The target was a thioesterase domain-containing protein from Sphingomonadales.

Target sequence: MSEFPMALASGTFRLDAALDDRTRLSCRSEPRSGSEAHPIFAFVAALRGAGTSIETLCSLCGCSIADGPVLASCDIQYLAPMPVEQTYRVDARIAERIEKPSRRFGQAVHAFVEFSIGRGEDECARVRLHIIMPRSADHG

Starting minibinder sequence: QKGKLTIKLPGGFSIVLIDEDEEDPYEEYPNAVPLKPKKKYAALFFDKNGKQITEKPFYLEIQ

Structure prediction before any mutation:
């Protein structure tokens, strides 16, 4: 399991109309006129629907959540509408793991994690996260 | 200074995630936000012209 790309456990995300309604109100967005949820739900689905915790992700990369990982970027590719009142499958993989020098941490792991958000056979969105994980240089 | 992460949305809209709990967390990575279990981010929504639409932060929680 130390080879990359590394598949992660799948998860699910339920997108209720009520959740979308509350989100749109909070963001001062227009009310939904049809079935299509607010585009933020691709990101929300990736983070809330993931089958692998942030702690486990760090561990799989040889790092620890206690060392303070950060999210450096999030890029979303929109492929199809995400209707409300649907349950989405959330598939994920660690596409790349690269260790680099870091002025602050000595060494840091850069992980690129890719999510696919879909329903049935249709892929609705792809989310790519760039996560930076301090690598402990604790050698006693 | 707080970390800010911009997420682009369709139609030129964007969301900026802010970690309101960190004062000056990452000089080397100034646009990054912490990843912690059950972290809530304040999110601000912007239109295609860069005008903030959100009057109050919308909060997003991760696992």
């Amino acid at each position: 399991m130390s080879e990359f790309p590394m598949a992660l456990a799948s998860g699910t995300f339920r997108l209720d109309a009520a959740l979308d309604d509350r989100t749109r109100l909070s963001c001062r967005s227009e009310p939904r006129s049809g079935s299509e949820a607010h585009p933020i739900f691709a990101f929300v689905a990736a983070l809330r629907g993931a089958g692998t915790s942030i702690e486990t992700l760090c561990s799989l990369c040889g790092c620890s959540i206690a060392d303070g990982p950060v999210l450096a970027s999030c890029d979303i590719q929109y492929l199809a509408p995400m209707p409300v009142e649907q349950t989405y499958r959330v598939d994920a993989r660690i596409a790349e793991r690269i260790e680099k020098p870091s002025r602050r941490f000595g060494q840091a792991v850069h992980a690129f994690v890719e999510f696919s958000i879909g329903r049935g056979e249709d892929e609705c969105a792809r989310v790519r996260l760039h996560i930076i994980m301090p690598r402990s240089a604790d050698h006693g | 200074q707080k970390g800010k992460l911009t997420i682009k949305l369709p139609g030129g809209f964007s969301i900026v995630l802010i970690d309101e709990d960190e004062e000056d967390p990452y000089e080397e990575y100034p646009n990054a936000v912490p990843l912690k279990p059950k972290k809530k981010y304040a999110a601000l929504f912007f239109d295609k012209n860069g005008k903030q639409i959100t009057e109050k932060p919308f909060y997003l929680e991760i696992q």

Every structure and binding outcome described here was computed, not measured.

## Round 1: Y26G

The edit Y26G removed a binder loop tyrosine that lay against the target's Val70, Arg104 and Phe105. The variant ranked about the same as the starting design, which remained the current lead. Gly26 only grazed Arg104, suggesting that the ring's packing added little net benefit.

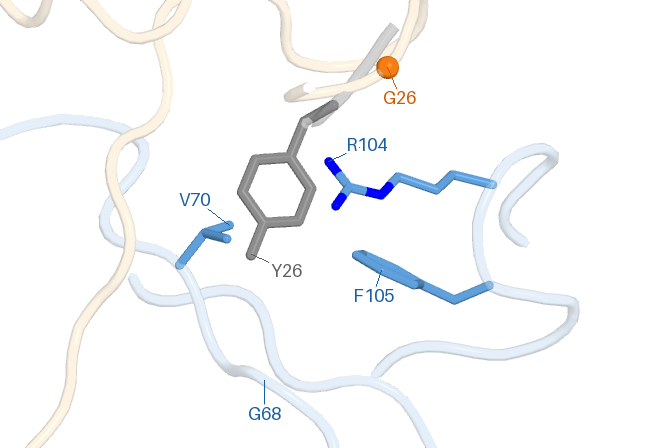
Y26G is shown with the old side chain in gray, the new residue in orange, and target Gly68, Val70, Arg104 and Phe105 in blue. Throughout, dashed lines are the polar contacts of just the one model drawn; the discussion ignores those that don't recur across predictions.

## Round 2: I53V/I62L

I53V/I62L changed two binder loop residues: Ile53, which rested on target Arg28, and Ile62, which met Leu47 in a target helix. Predicted affinity was essentially unchanged, and neither edit was kept. Leu62 preserved the hydrophobic contact with Leu47, while the shorter Val53 scarcely reached target Cys27 and Arg28. Close packing at position 53 appeared dispensable.

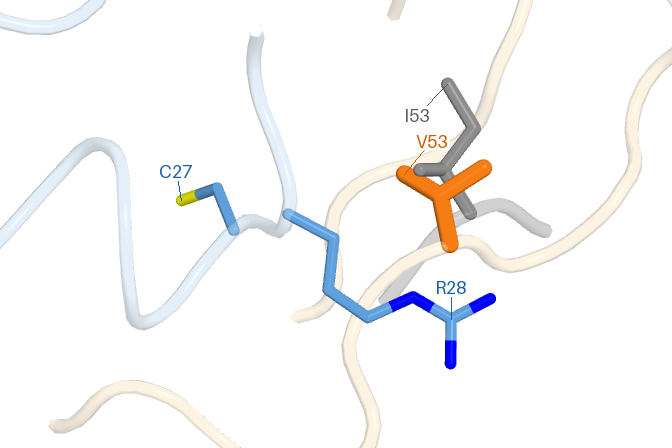
I53V is shown beside target Cys27 and Arg28.

## Round 3: E28D

Binder Glu28 hydrogen-bonded to target Ser102 and the backbone of Arg103 and Arg104, and also packed against Ser102 and Arg103. Shortening it with E28D was predicted to be harmless but offered no gain, so the current lead stood. Asp28 kept those hydrogen bonds, which may explain the tolerance, although binder Tyr26 and Leu35 lost their packing with target Arg104 and Pro69, respectively.

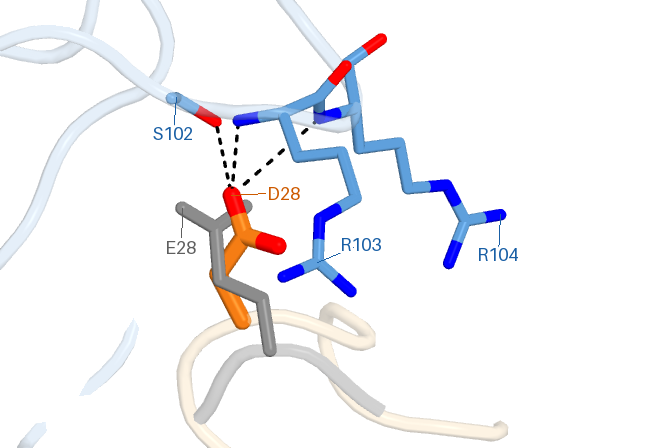
E28D is shown with target Ser102, Arg103 and Arg104.

## Round 4: E28R

E28R reversed the charge of the same glutamate, the binder's hydrogen-bonding partner for the target loop from Ser102 to Arg104. The ranking hardly moved, and Glu28 was retained. Arg28 gave up the hydrogen bonds and lay against target Phe105, while binder Tyr29 gained contact with target Val70. This new packing may have offset the lost polar interactions.

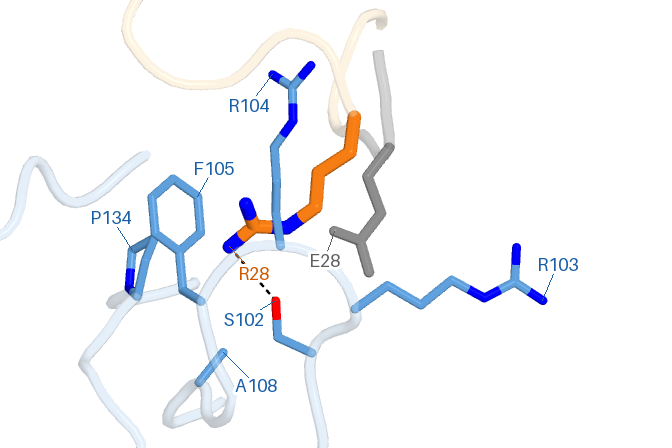
E28R is shown among target Ser102, Arg103, Arg104 and Phe105.

## Round 5: L9V/F45G

L9V/F45G shrank two binder strand residues. Leu9 had lightly touched target His38, Pro39, Ile40 and Tyr78, and Phe45 had packed against Cys27 and His38. The pair ranked worse than the current lead and was dropped.

Gly45 made no stable target contact. Val9 settled on target Pro39, binder Pro10 traded Pro39 for Ile76, binder Phe13 reached His38, and binder Val33 lost its packing on Leu71. Removing the aromatic ring and placing a flexible glycine in a strand was a plausible cause, but the edits were not tested separately.

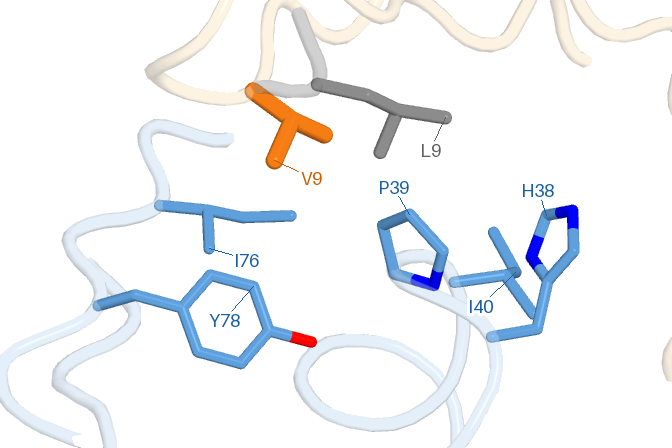
L9V is shown with target His38, Pro39, Ile40, Ile76 and Tyr78.

## Round 6: F58S

F58S put a small polar residue in place of a binder loop phenylalanine that covered Thr23, Ser26, Cys27 and Ile40 on the target's helices. Predicted affinity stayed level, and the edit was set aside. Ser58 only brushed Ser26 and Cys27. Elsewhere, binder Tyr26 gained a hydrogen bond to the backbone of target Asp67, while some packing on target Pro69 and Leu71 disappeared. The contacts did not clearly explain why these losses cost so little.

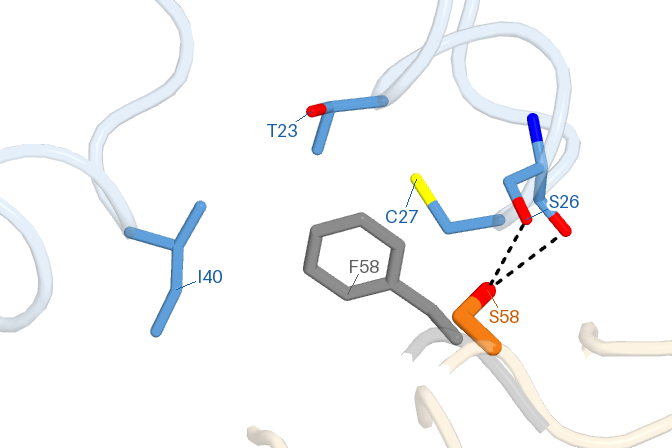
F58S is shown against target Thr23, Ser26, Cys27 and Ile40.

## Round 7: P25E/I53L

P25E/I53L altered binder Pro25, which had no persistent target contact, and Ile53, which leaned on target Arg28. The variant ranked alongside the current lead and did not replace it. Glu25 formed a hydrogen bond to target Arg104 through its backbone rather than its acidic group, and Leu53 barely reached Cys27 and Arg28. The changes may have been individually minor or may have cancelled.

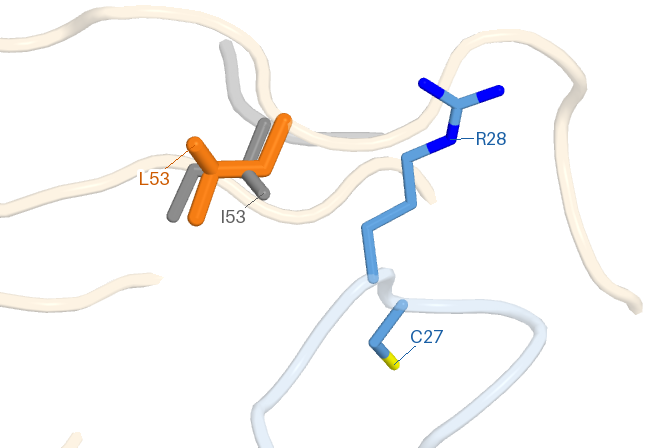
I53L is shown next to target Cys27 and Arg28.

## Round 8: T54A

T54A trimmed a binder loop threonine in marginal contact with target Ser26 and Cys27. It was predicted to be harmless, without improving on the current lead. Ala54 packed against target Cys27 and Arg28, and binder Tyr29 gained a hydrogen bond to target His110. Losses possibly balanced these gains: binder Glu55 lost its salt bridge to Arg28, binder Glu28 its bond to the Arg104 backbone, and binder Val33 its packing on Leu71.

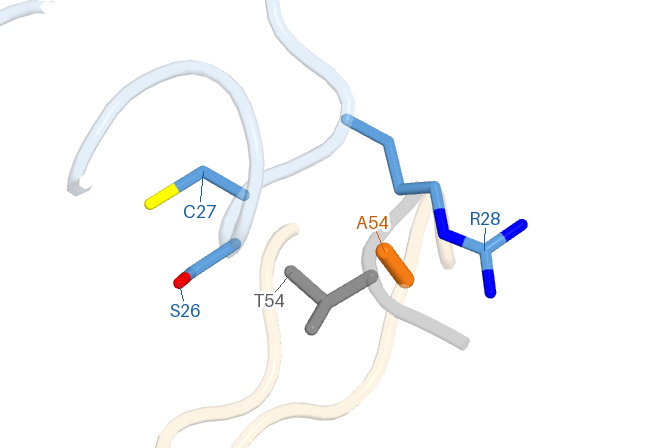
T54A is shown with target Ser26, Cys27 and Arg28.

## Round 9: P34R

P34R replaced a binder loop proline that skimmed target Pro69 and Val70. Its neighbors, Val33 and Leu35, made backbone hydrogen bonds with target Leu71 and Pro69. Predicted affinity was higher, and the variant became the current lead.

Arg34 lay against target Gly68, with no salt bridge. Binder Pro25 gained packing on target Val70 and binder Tyr26 on target Pro134, while binder Ala32 lost contact with Ala72. Releasing proline's backbone constraint may have let the loop fit this edge of the target more comfortably.

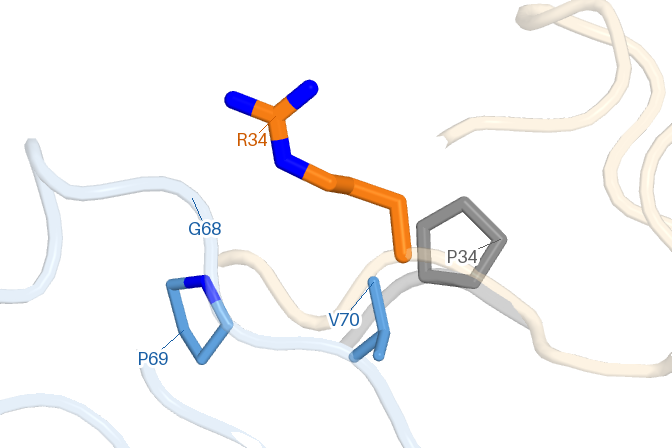
P34R is shown alongside target Gly68, Pro69 and Val70.

## Round 10: Y26S/E55Q

Y26S/E55Q was made in the design carrying Arg34. There, binder Tyr26 hydrogen-bonded to the backbone of target Gly68 and contacted Val70, Arg104, Phe105 and Pro134, while binder Glu55 formed a salt bridge with target Arg28. The ranking was little changed, and the pair was not adopted.

Ser26 touched only Arg104, and Gln55 stayed against Arg28 without the charge pairing. Binder Tyr29 picked up Phe105, perhaps compensating in part, while binder Pro25 left Val70. As in rounds 1 and 8, neither the Tyr26 ring nor the salt bridge seemed essential.

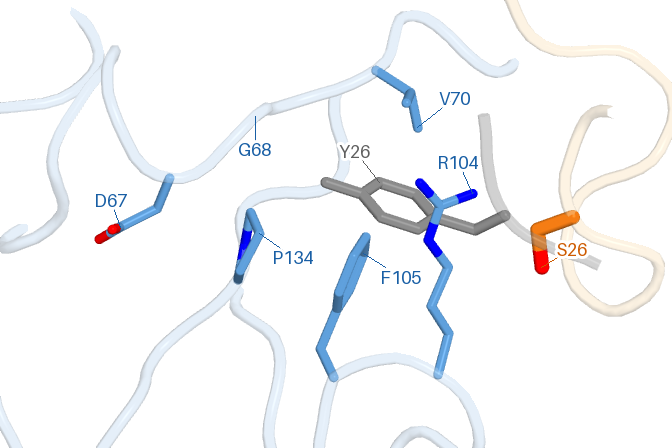
Y26S is shown with target Gly68, Val70, Arg104, Phe105 and Pro134.

## Round 11: R34Y/E61F

R34Y/E61F introduced aromatic rings at binder Arg34, which contacted target Gly68, and Glu61, which grazed target Leu47 and Arg48. The pair was predicted neither to boost nor to diminish binding, leaving the current lead in place. Tyr34 rested on Gly68 and Val70, whereas Phe61 hardly reached Arg48. This fitted the idea that the gain at position 34 came from replacing proline rather than adding positive charge, though the second edit limited that inference.

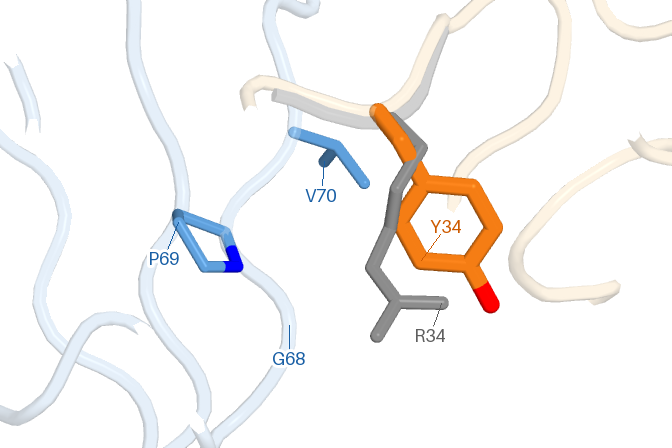
R34Y is shown near target Gly68, Pro69 and Val70.

## Round 12: A32F

A32F enlarged a binder loop alanine that sat on Val70 in a target strand. The edit was predicted to be harmful and was discarded. Phe32 kept Val70 and reached target Ile132, but binder Pro25 lost Val70, binder Tyr26 lost Pro134, and binder Glu28 lost its hydrogen bond to Ser102. The bulky ring probably displaced the surrounding loop, costing more than its own contact returned.

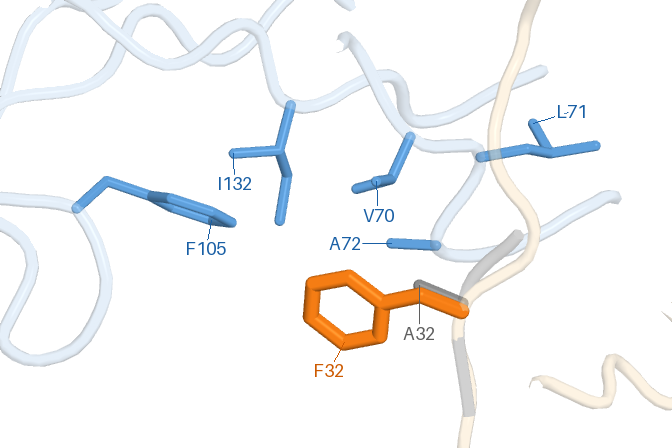
A32F is shown among target Val70, Leu71, Ala72, Phe105 and Ile132.

## Round 13: L5M

L5M changed a leucine in the binder's first strand that lay against target Leu71 and Ser73. Predicted affinity was similar, so Leu5 stayed. Met5 kept both contacts and added target Ala72, which binder Ala32 also regained. One medium-sized hydrophobic side chain apparently served as well as the other.

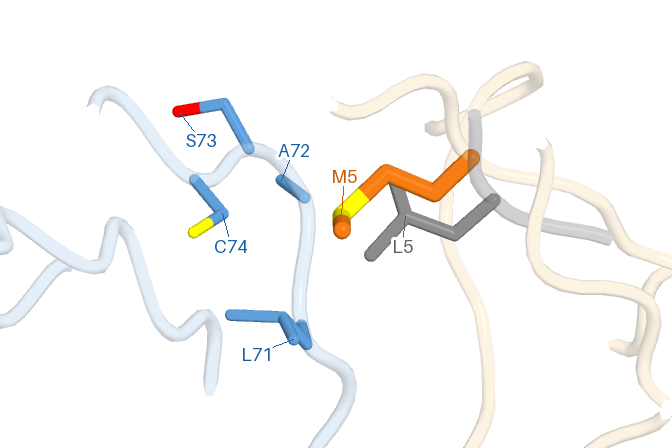
L5M is shown against target Leu71, Ala72, Ser73 and Cys74.

## Round 14: I53Y

I53Y replaced binder Ile53, which in the current lead made only glancing contact with target Cys27 and Arg28. The variant ranked neither better nor worse and was not carried forward. Tyr53 packed against Arg28, binder Ala32 regained target Ala72, and binder Pro25 lost target Val70. Together with the valine and leucine variants, this suggested that side-chain size mattered little here.

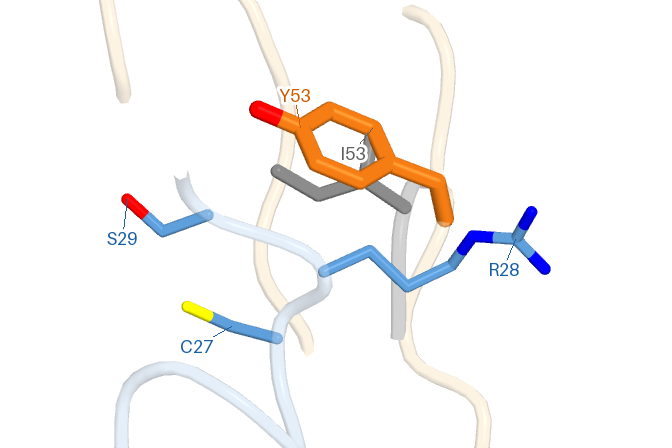
I53Y is shown beside target Cys27, Arg28 and Ser29.

## Round 15: Y29K

Y29K exchanged a binder loop tyrosine resting on target Ile132 for lysine. Predicted affinity was lower, and Tyr29 was retained. Lys29 still touched Ile132, but binder Tyr26 lost its bond to the target Gly68 backbone and its packing on Pro134, and binder Pro10 lost target Pro39. The ring may have supported the loop in a way that a flexible, charged chain on a hydrophobic surface could not.

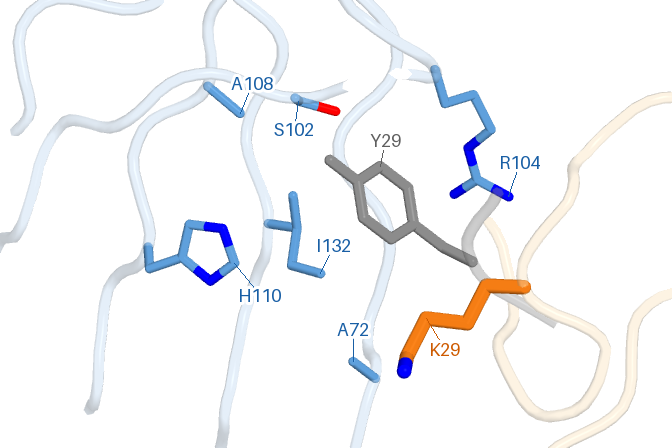
Y29K is shown with target Ala72, Ser102, Arg104, His110 and Ile132.

## Round 16: E28K/I62V

E28K/I62V altered binder Glu28, hydrogen-bonded to the target loop from Ser102 to Arg104, and Ile62, in contact with target Leu47. The variant ranked far worse and was rejected.

Lys28 lost the hydrogen bonds and placed its positive charge near target Arg103. Val62 contacted target Ile54 instead of Leu47, and binder Tyr26 lost Pro134. Repulsion may have contributed, but arginine had been tolerated at position 28 in the starting design, so charge reversal alone was an insufficient explanation. The lysine's particular placement, the shift at position 62, or both could have been responsible.

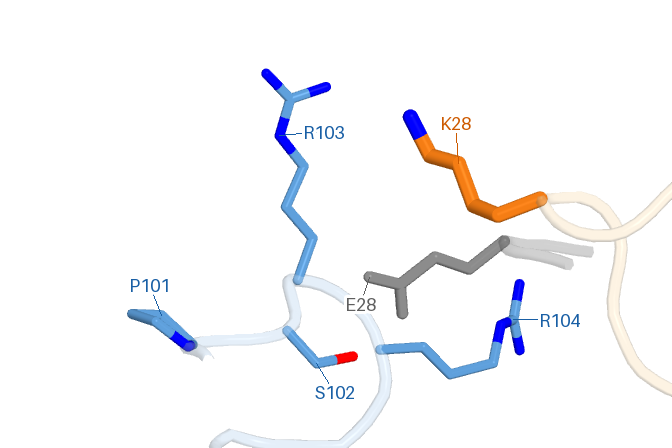
E28K is shown near target Pro101, Ser102, Arg103 and Arg104.

## Round 17: I53K/E61P

I53K/E61P changed two loosely engaged binder loop residues: Ile53, near target Cys27 and Arg28, and Glu61, near target Leu47 and Arg48. The pair was predicted to boost binding greatly, and the variant became the current lead.

Lys53 remained peripheral, whereas Pro61 packed against target Leu19, Phe41 and Val44 and made a backbone hydrogen bond to Arg48. Binder Leu5, Leu9 and Phe45 gained contacts with target Ala72, Ile40 and Ser29, respectively, while binder Pro25 lost Val70. Proline's compact, nonpolar ring probably suited this hydrophobic helical patch and stiffened the loop; phenylalanine had not engaged the patch in round 11. The contacts pointed toward E61P, but no variant separated it from I53K.

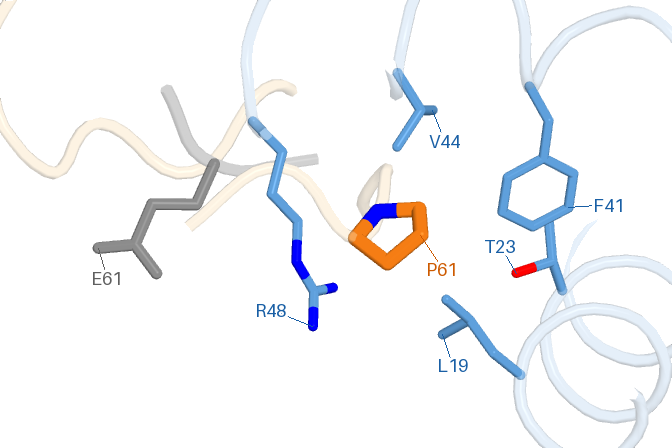
E61P is shown with target Leu19, Thr23, Phe41, Val44 and Arg48, with the old binder laid onto the new pose.

## Final design and target preferences

The best design carried P34R/I53K/E61P. It ranked far better than the starting design, and its interface was predicted with confidence.

Final sequence: QKGKLTIKLPGGFSIVLIDEDEEDPYEEYPNAVRLKPKKKYAALFFDKNGKQKTEKPFYLPIQ

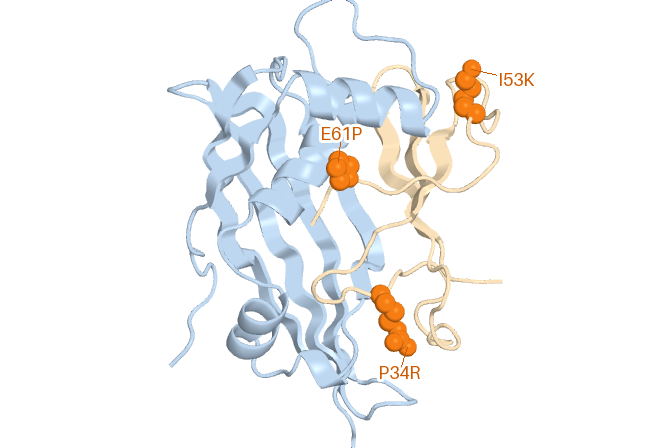
The final complex is shown with the target in pale blue, the binder in pale orange, and side chains differing from the start as orange spheres.

The predictions favored a broad hydrophobic interface across the target's strands and helices. Binder Leu5, Ile7, Leu9, Pro10, Ile15 and Leu17 covered a surface including target Pro39, Ile40, Phe43, Leu71 and Ile76. Binder Val33 and Leu35 paired their backbones with target Leu71 and Pro69, while binder Leu60, Pro61 and Ile62 supplied nonpolar packing around target Phe41, Phe43, Val44 and Leu47. Many of these positions were never edited, so their importance was inferred from modelled contacts alone.

Among edited binder positions, the predictions favored an aromatic residue at 29, a small one at 32, arginine or possibly tyrosine over proline at 34, and proline at 61 together with lysine at 53. Leucine or methionine suited position 5, and isoleucine or leucine suited 62. Positions 26, 53, 54, 55 and 58 were permissive, and 28 accepted glutamate, aspartate or arginine. The predictions argued against bulk at 32, lysine at 29, and the combinations L9V/F45G and, most strongly, E28K/I62V.